# Changing a nanobody against a ChrR cupin-like protein

The nanobody covers a patch of loops, strands and helix on a ChrR Cupin-like domain-containing protein from Gammaproteobacteria. This surface mixes hydrophobic side chains, acidic side chains and exposed backbone.

Target sequence: MTTHTFDDHNIRWQKLGDFEHFTYYLFDVNIPLKTVDFIVKFDPNQSIFLHRHRALTHTFVLQGEHRLYEPDGGLKEVRPVGSYTASPAGEPHREGGGAEGAVVVYSIRGEAGVLFEVLDDDFNIVGTLGLEDFAQLLAQQNSL

Starting nanobody: EVQLVESGGGLVQAGGSLRLSCVASGITLGLDIMAWYRQPPGNERDWVATIFLSSTNYADSVKGRFTVSRDNAKNTLYLQMNSLEPEDTATYYCWDFNRDIWGQGTLVTVSS

Here is the predicted structure of the unmutated complex.
Amino acid sequence: MTTHTFDDHNIRWQKLGDFEHFTYYLFDVNIPLKTVDFIVKFDPNQSIFLHRHRALTHTFVLQGEHRLYEPDGGLKEVRPVGSYTASPAGEPHREGGGAEGAVVVYSIRGEAGVLFEVLDDDFNIVGTLGLEDFAQLLAQQNSL
Amino acid sequence: EVQLVESGGGLVQAGGSLRLSCVASGITLGLDIMAWYRQPPGNERDWVATIFLSSTNYADSVKGRFTVSRDNAKNTLYLQMNSLEPEDTATYYCWDFNRDIWGQGTLVTVSS
């Protein structure tokens, strides 16, 4: 069986400030339809900041292994390459990649406006990402 | 070398206003989660305010009186403090959540 590597030559990987262990690229932000489509590359064997999804999220694993963790770091779920998951708004978690990292596509239905809440280790909301934030990030991405 | 340097502290009468600045060097603040904390004399550091993209959050004790903002062109975080009270007396610190880096602090003293 042949394993395919995701061809990223059309992806300009972006950093979100000094957040560690991932890069991203926005495909589209549609304010009237309240949708956002983007791709994330997770570092191998690392997890990102604690967060909570606030909107229905479709995920497609294109490369590697997508791992979800409990807030304390305990492994919660493993999503292998080629998998699809539909997840409603949920509990706090961390995300990351397996031994080879992960490349994951997200398609989000932003019915409530806020798509993500960023949490500190005491579960205080320290930030949010909504449709307008993604639109601003897309504009920055496109301005080079 | 990454540094956060606060300024703008000083002595102010109750009811007065001050604007604190936190200038970053060696990093770009624009997309980081940034916060203000304060440490009253002889006490622990208390959270004051946080800013990330379009969201701002405030401790109940300062809500309506303090405003956090940033100017990405100047790589600077601000805290506008209005209607100051003696209990606002503290050393104020800026904090970069993403890097876990603190500034050295700037002292604010509010007199009656």

All structures and binding outcomes here are computed predictions, not laboratory measurements. Residues are numbered sequentially along each chain, without an antibody numbering scheme.

At the start, the binder's CDR1 and CDR3 meet the target loop from L16 to F19 and neighbouring residues. CDR2 lies along the target strand from V126 to L129 and reaches the helix bearing D133. Each variant is made from and compared with the template, the best design so far.

## I33P and N98D

What happens with proline in CDR1 and aspartate in CDR3? The pair is predicted to impair binding severely, and the template stays. Binder I33 rests on target F19, V118 and V126, and binder N98 on target D18 and F19, but the variant cannot be placed reliably. Proline may distort the backbone, or aspartate may repel target D18.

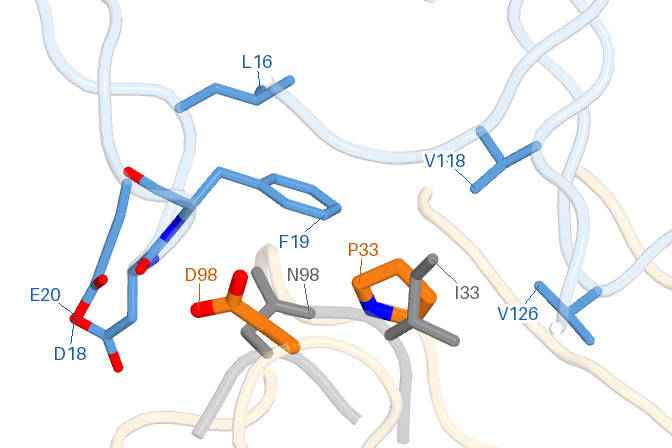
I33P and N98D near target D18, F19, V118 and V126, with old side chains gray, new ones orange and target residues blue. These views use one predicted model apiece and draw its polar contacts as dashes; the description keeps to bonds found in a majority of the models.

## F52I and N98D

How does the same aspartate fare alongside isoleucine in CDR2? The modelled interface deteriorates sharply, and neither change is kept. Binder F52 lies against target F19 and G127 to L129, while the variant has no dependable position. Both variants so far share N98D, which makes it suspect, but neither isolates it.

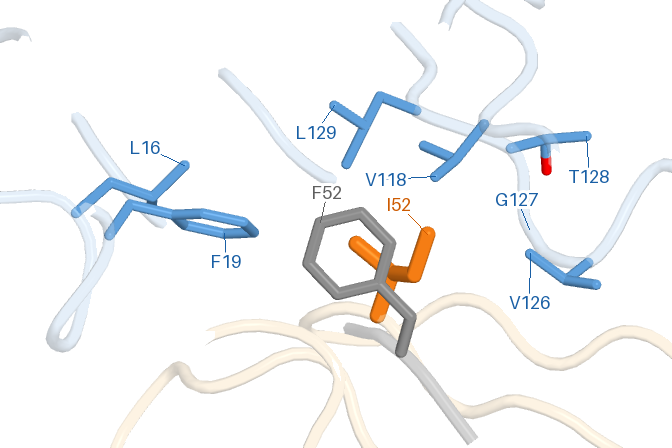
F52I beside target F19, G127, T128 and L129.

## N98F

What if this CDR3 position takes phenylalanine? The change is predicted to destabilize the complex and is dropped. The ring keeps target F19 and reaches F49 but leaves D18. Binder D32 also loses its packing and backbone hydrogen bond with target D18. Loosening that loop may outweigh a new hydrogen bond from binder Y37 to target D120.

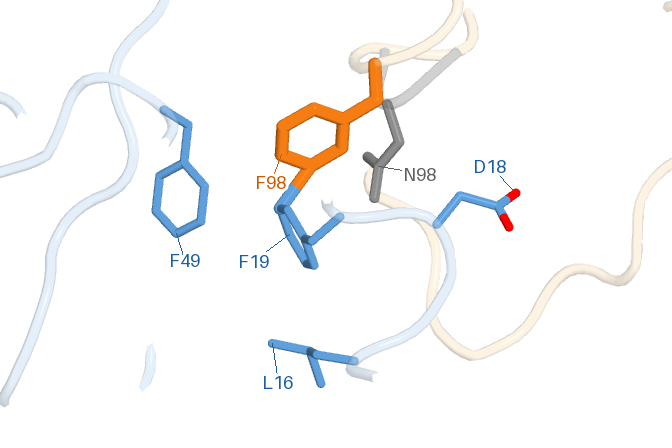
N98F with target D18, F19 and F49.

## M34I and S55R

What do isoleucine in CDR1 and arginine in CDR2 do together? They are predicted to improve binding, and both enter the template. Binder position 34 has no steady target contact before or after. Binder S55 hydrogen-bonds to the backbone of target T128, whereas R55 lies against T128 and D133 and forms a salt bridge with the latter.

In the binder's framework, Y37 gains a hydrogen bond to target D120, and W47 meets target N124 and I125. Binder F52 loses target T128, and binder S54 loses a backbone hydrogen bond to target D133. A positive charge plausibly suits the acidic helix, but neither change can take sole credit.

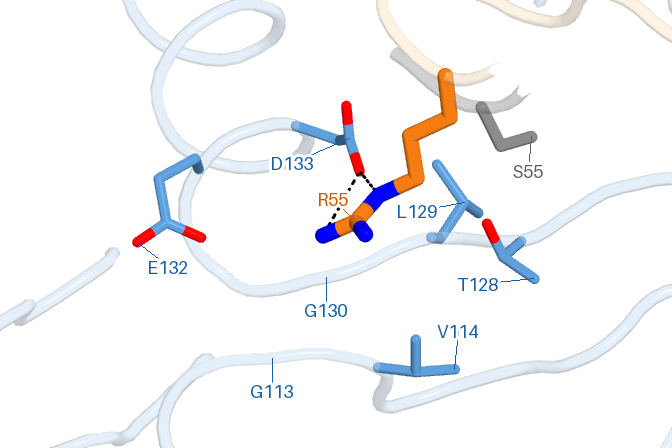
S55R among target T128, E132 and D133.

## R55T and F97L

How does threonine in CDR2 combine with leucine in CDR3? The modelled interface deteriorates, so the template stands. Binder T55 trades arginine's packing and salt bridge for a hydrogen bond to target T128. Binder F97 spans target F19, F49, V118 and V126, but leucine reaches only V118. Either loss could matter.

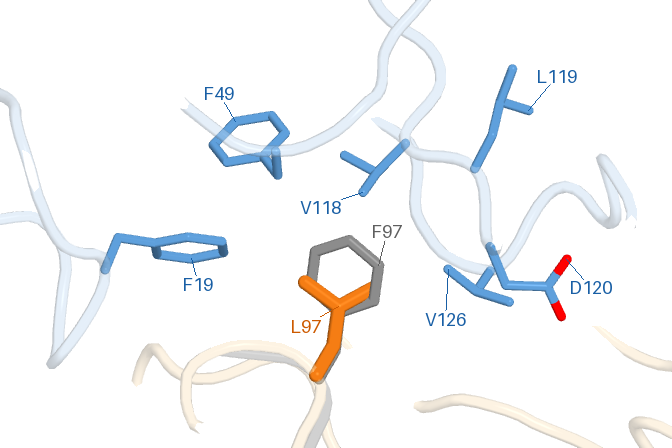
F97L facing target F19, F49, V118 and V126.

## R55T

What does that threonine do alone? Predicted binding is about the same, and the template keeps R55. A hydrogen bond to target T128 again replaces the salt bridge to target D133, so the bridge appears dispensable. This points to F97L, probably through lost aromatic packing, as the cause of the previous decline.

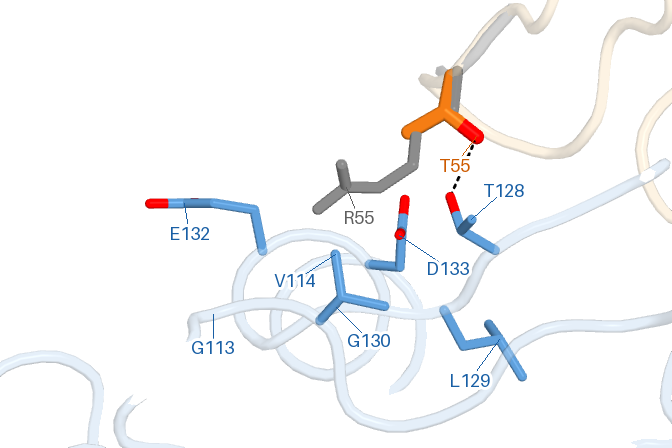
R55T near target T128, E132 and D133.

## S54Y

What follows when a CDR2 serine becomes tyrosine? The change is predicted to impair binding, and serine stays. Binder S54 hydrogen-bonds to target D133, while tyrosine leans on target Q136 instead. CDR1 contacts shift too, with target G17 passing from binder L31 to D32. The bulky ring may fit awkwardly against the helix.

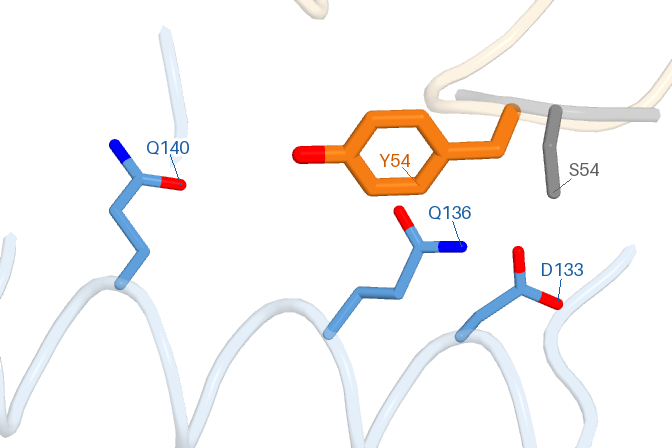
S54Y alongside target D133, Q136 and Q140.

## I33L

Does moving a side-chain branch in CDR1 matter? The change is predicted to stabilize the complex and is carried forward. Leucine keeps isoleucine's contacts with target V118 and V126 but gives up F19. Binder D96 also no longer sits close to the like-charged target D18. Easier packing or reduced repulsion could help, though the contacts do not settle the reason.

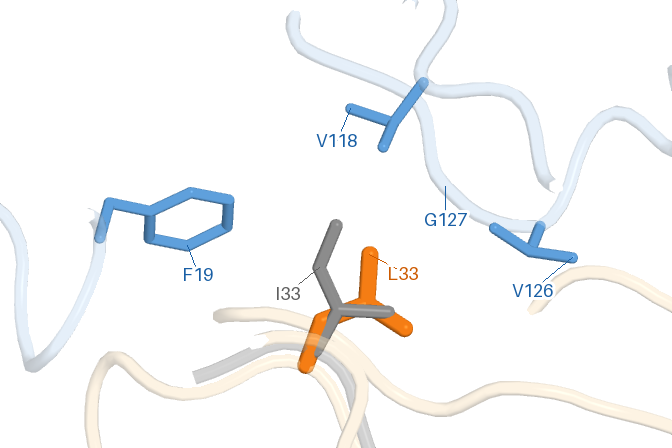
I33L against target F19, V118 and V126.

## T50Y

How does tyrosine fare at the start of CDR2? It is predicted to destabilize the complex greatly and is discarded. Binder T50 touches target V126 and hydrogen-bonds to its backbone. With tyrosine, no trustworthy arrangement emerges, perhaps because a ring has no room so close to the strand.

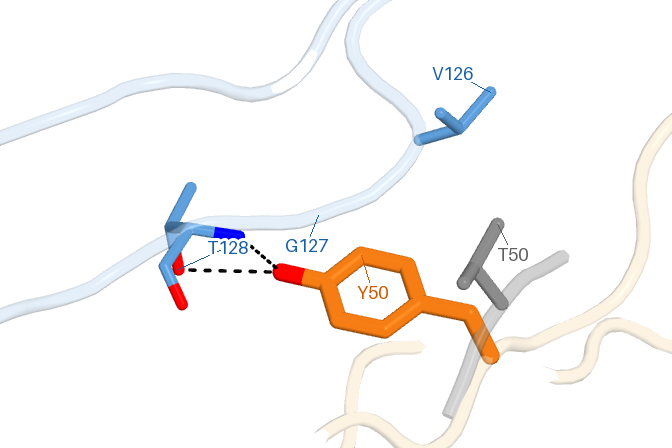
T50Y beside target V126, G127 and T128.

## D32N

What comes of replacing a CDR1 acid with its amide? The modelled interface improves, and N32 joins the template. Binder D32 hydrogen-bonds to the backbone of target D18 but brings two negative charges together. Asparagine keeps that bond and the packing, adds a hydrogen bond to the D18 side chain and touches target G17. The likely benefit is a donor of similar size in place of a repelling charge.

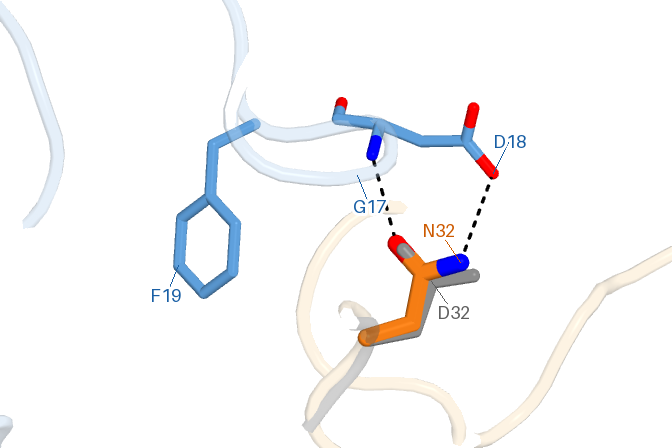
D32N with target G17, D18 and F19.

## N32L and S54R

What about leucine at that CDR1 position, with arginine in CDR2? Together they are predicted to impair binding, and both are set aside. Binder L32 still touches target D18 but loses the hydrogen bonds and the G17 contact. Binder R54 leaves target D133 for Q136. Nearby, binder L53 loses target L129 and L137, and binder R55 loses a salt bridge to target E132.

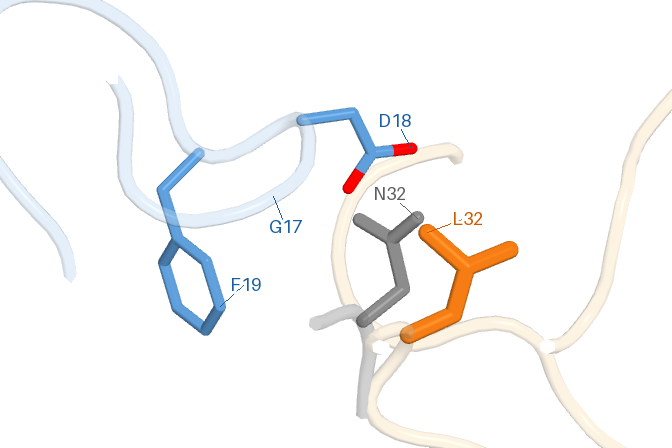
N32L next to target G17, D18 and F19.

## L33G

What happens when this CDR1 side chain is removed? The modelled interface deteriorates greatly, and leucine is retained. Binder L33 covers target V118 and V126, whereas glycine only grazes F19. Binder N32 also loses its side-chain hydrogen bond to target D18. Although binder F52 picks up target V118 and G127, glycine probably leaves a hydrophobic gap and a looser loop.

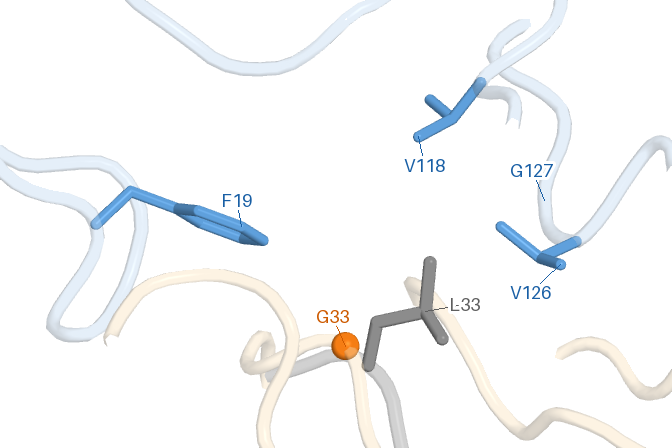
L33G near target F19, V118 and V126.

## F52I

How does this CDR2 isoleucine fare alone? It is predicted to destabilize the complex, so F52 remains. Both side chains touch target F19 and L129, but binder W47 loses target N124 and I125, and binder L53 loses target L129. New CDR2 contacts with target Q136 suggest that the binder sits differently without the ring.

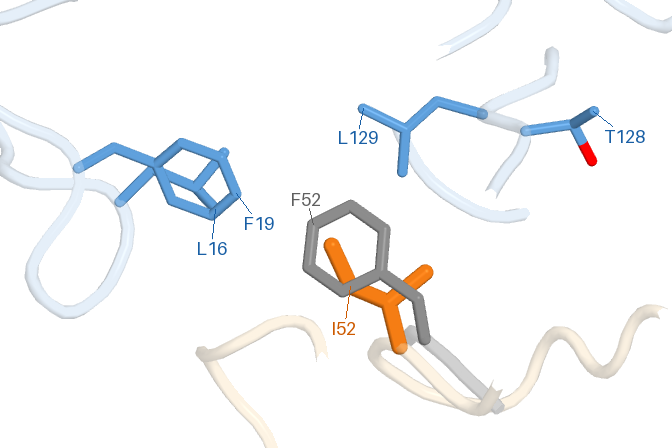
F52I among target L16, F19, T128 and L129.

## S54R

What does this CDR2 arginine do by itself? The modelled interface is neither better nor worse, and the template keeps serine. Hydrogen bonds to target D133 give way to packing and a hydrogen bond with target Q136, a bond that tyrosine here does not make. The result implicates N32L in the earlier pair, probably because leucine's side chain cannot hydrogen-bond to target D18.

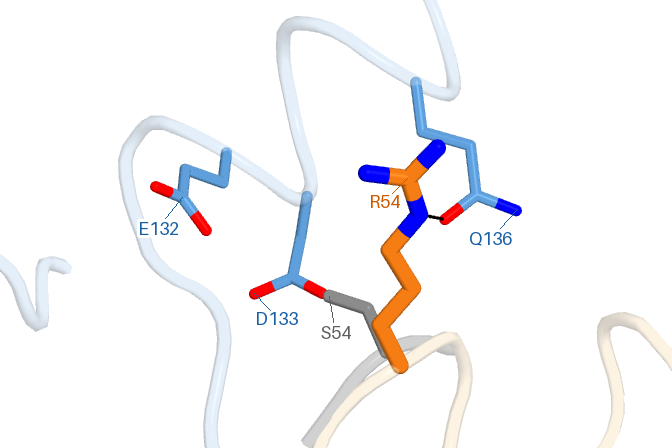
S54R facing target E132, D133 and Q136.

## L31K and S54R

What if lysine in CDR1 accompanies that arginine? Predicted binding is essentially unchanged, and neither change is adopted. Binder L31 rests on target L16 and G17, while lysine keeps L16 and hydrogen-bonds to target Q140. Binder R54 again exchanges target D133 for Q136. Lysine's hydrocarbon stem may stand in for leucine.

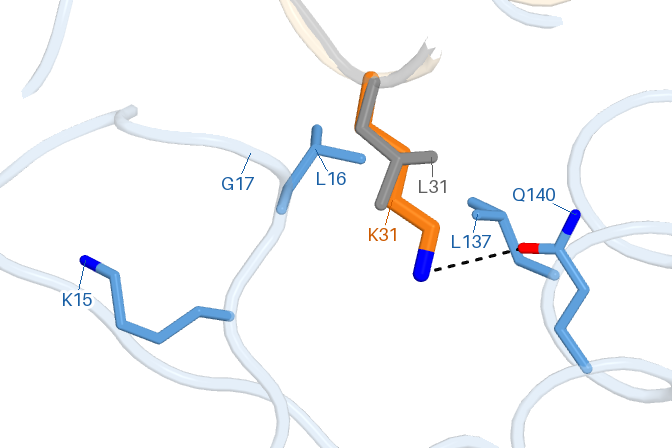
L31K with target L16, G17 and Q140.

## F52L

How does leucine compare with the CDR2 phenylalanine? The change is predicted to impair binding and is not kept. The ring bridges target F19 and L129, but leucine touches only L129. Since isoleucine also falls short, the size and flat shape of the ring seem to matter beyond hydrophobicity.

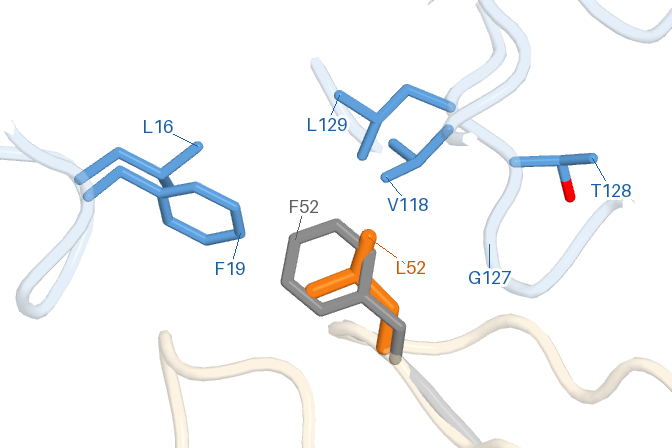
F52L beside target F19, V118 and L129.

## L31R

What does arginine do in place of this CDR1 leucine? The modelled interface deteriorates, and the template holds. Like lysine, arginine hydrogen-bonds to target Q140, but it gives up both L16 and G17. Binder N32, S54 and N57 lose contacts as well. The contrast with lysine, tried only alongside S54R, suggests that contact with target L16 is worth keeping.

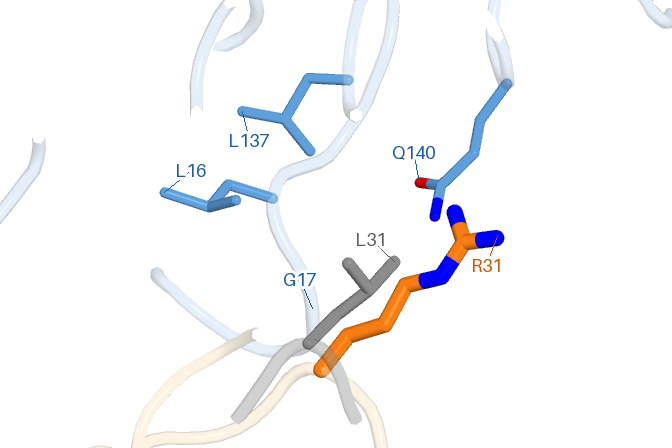
L31R near target L16, G17, L137 and Q140.

## M34I, S55R, I33L and D32N together

The best design carries these four changes. Together they are predicted to improve binding greatly over the start, and the interface is modelled with confidence.

Final nanobody: EVQLVESGGGLVQAGGSLRLSCVASGITLGLNLIAWYRQPPGNERDWVATIFLSRTNYADSVKGRFTVSRDNAKNTLYLQMNSLEPEDTATYYCWDFNRDIWGQGTLVTVSS

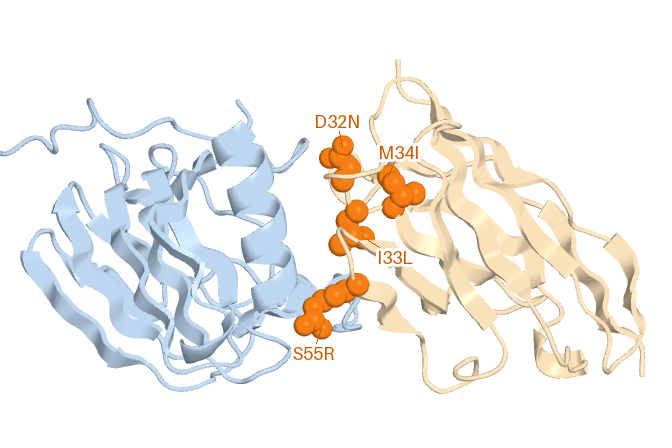
The whole final complex, with the target pale blue, the binder pale orange and the side chains changed by D32N, I33L, M34I and S55R as orange spheres.

## What this target wants from a binder

The predictions favor a hydrophobic core over target F19, F49, V118, V126 and L129, supplied by leucine at binder position 33 and phenylalanines at 52 and 97. Beside it, the small binder T50 hydrogen-bonds to the target strand, binder L31 covers target L16, and framework Y37 and W47 extend the interface.

At target D18, they favor a neutral hydrogen-bond donor at binder position 32, with binder N98 alongside and R99 forming a salt bridge. Near the target helix there is more freedom among side chains that make polar contacts: serine or arginine at binder position 54, and arginine or threonine at 55.

They disfavor glycine at binder position 33, aliphatic replacements for either phenylalanine, aspartate or leucine at 32, arginine at 31, and the aromatic rings tried at 50, 54 and 98. Proline at 33 and aspartate at 98 also warrant caution, although both appear only in paired changes.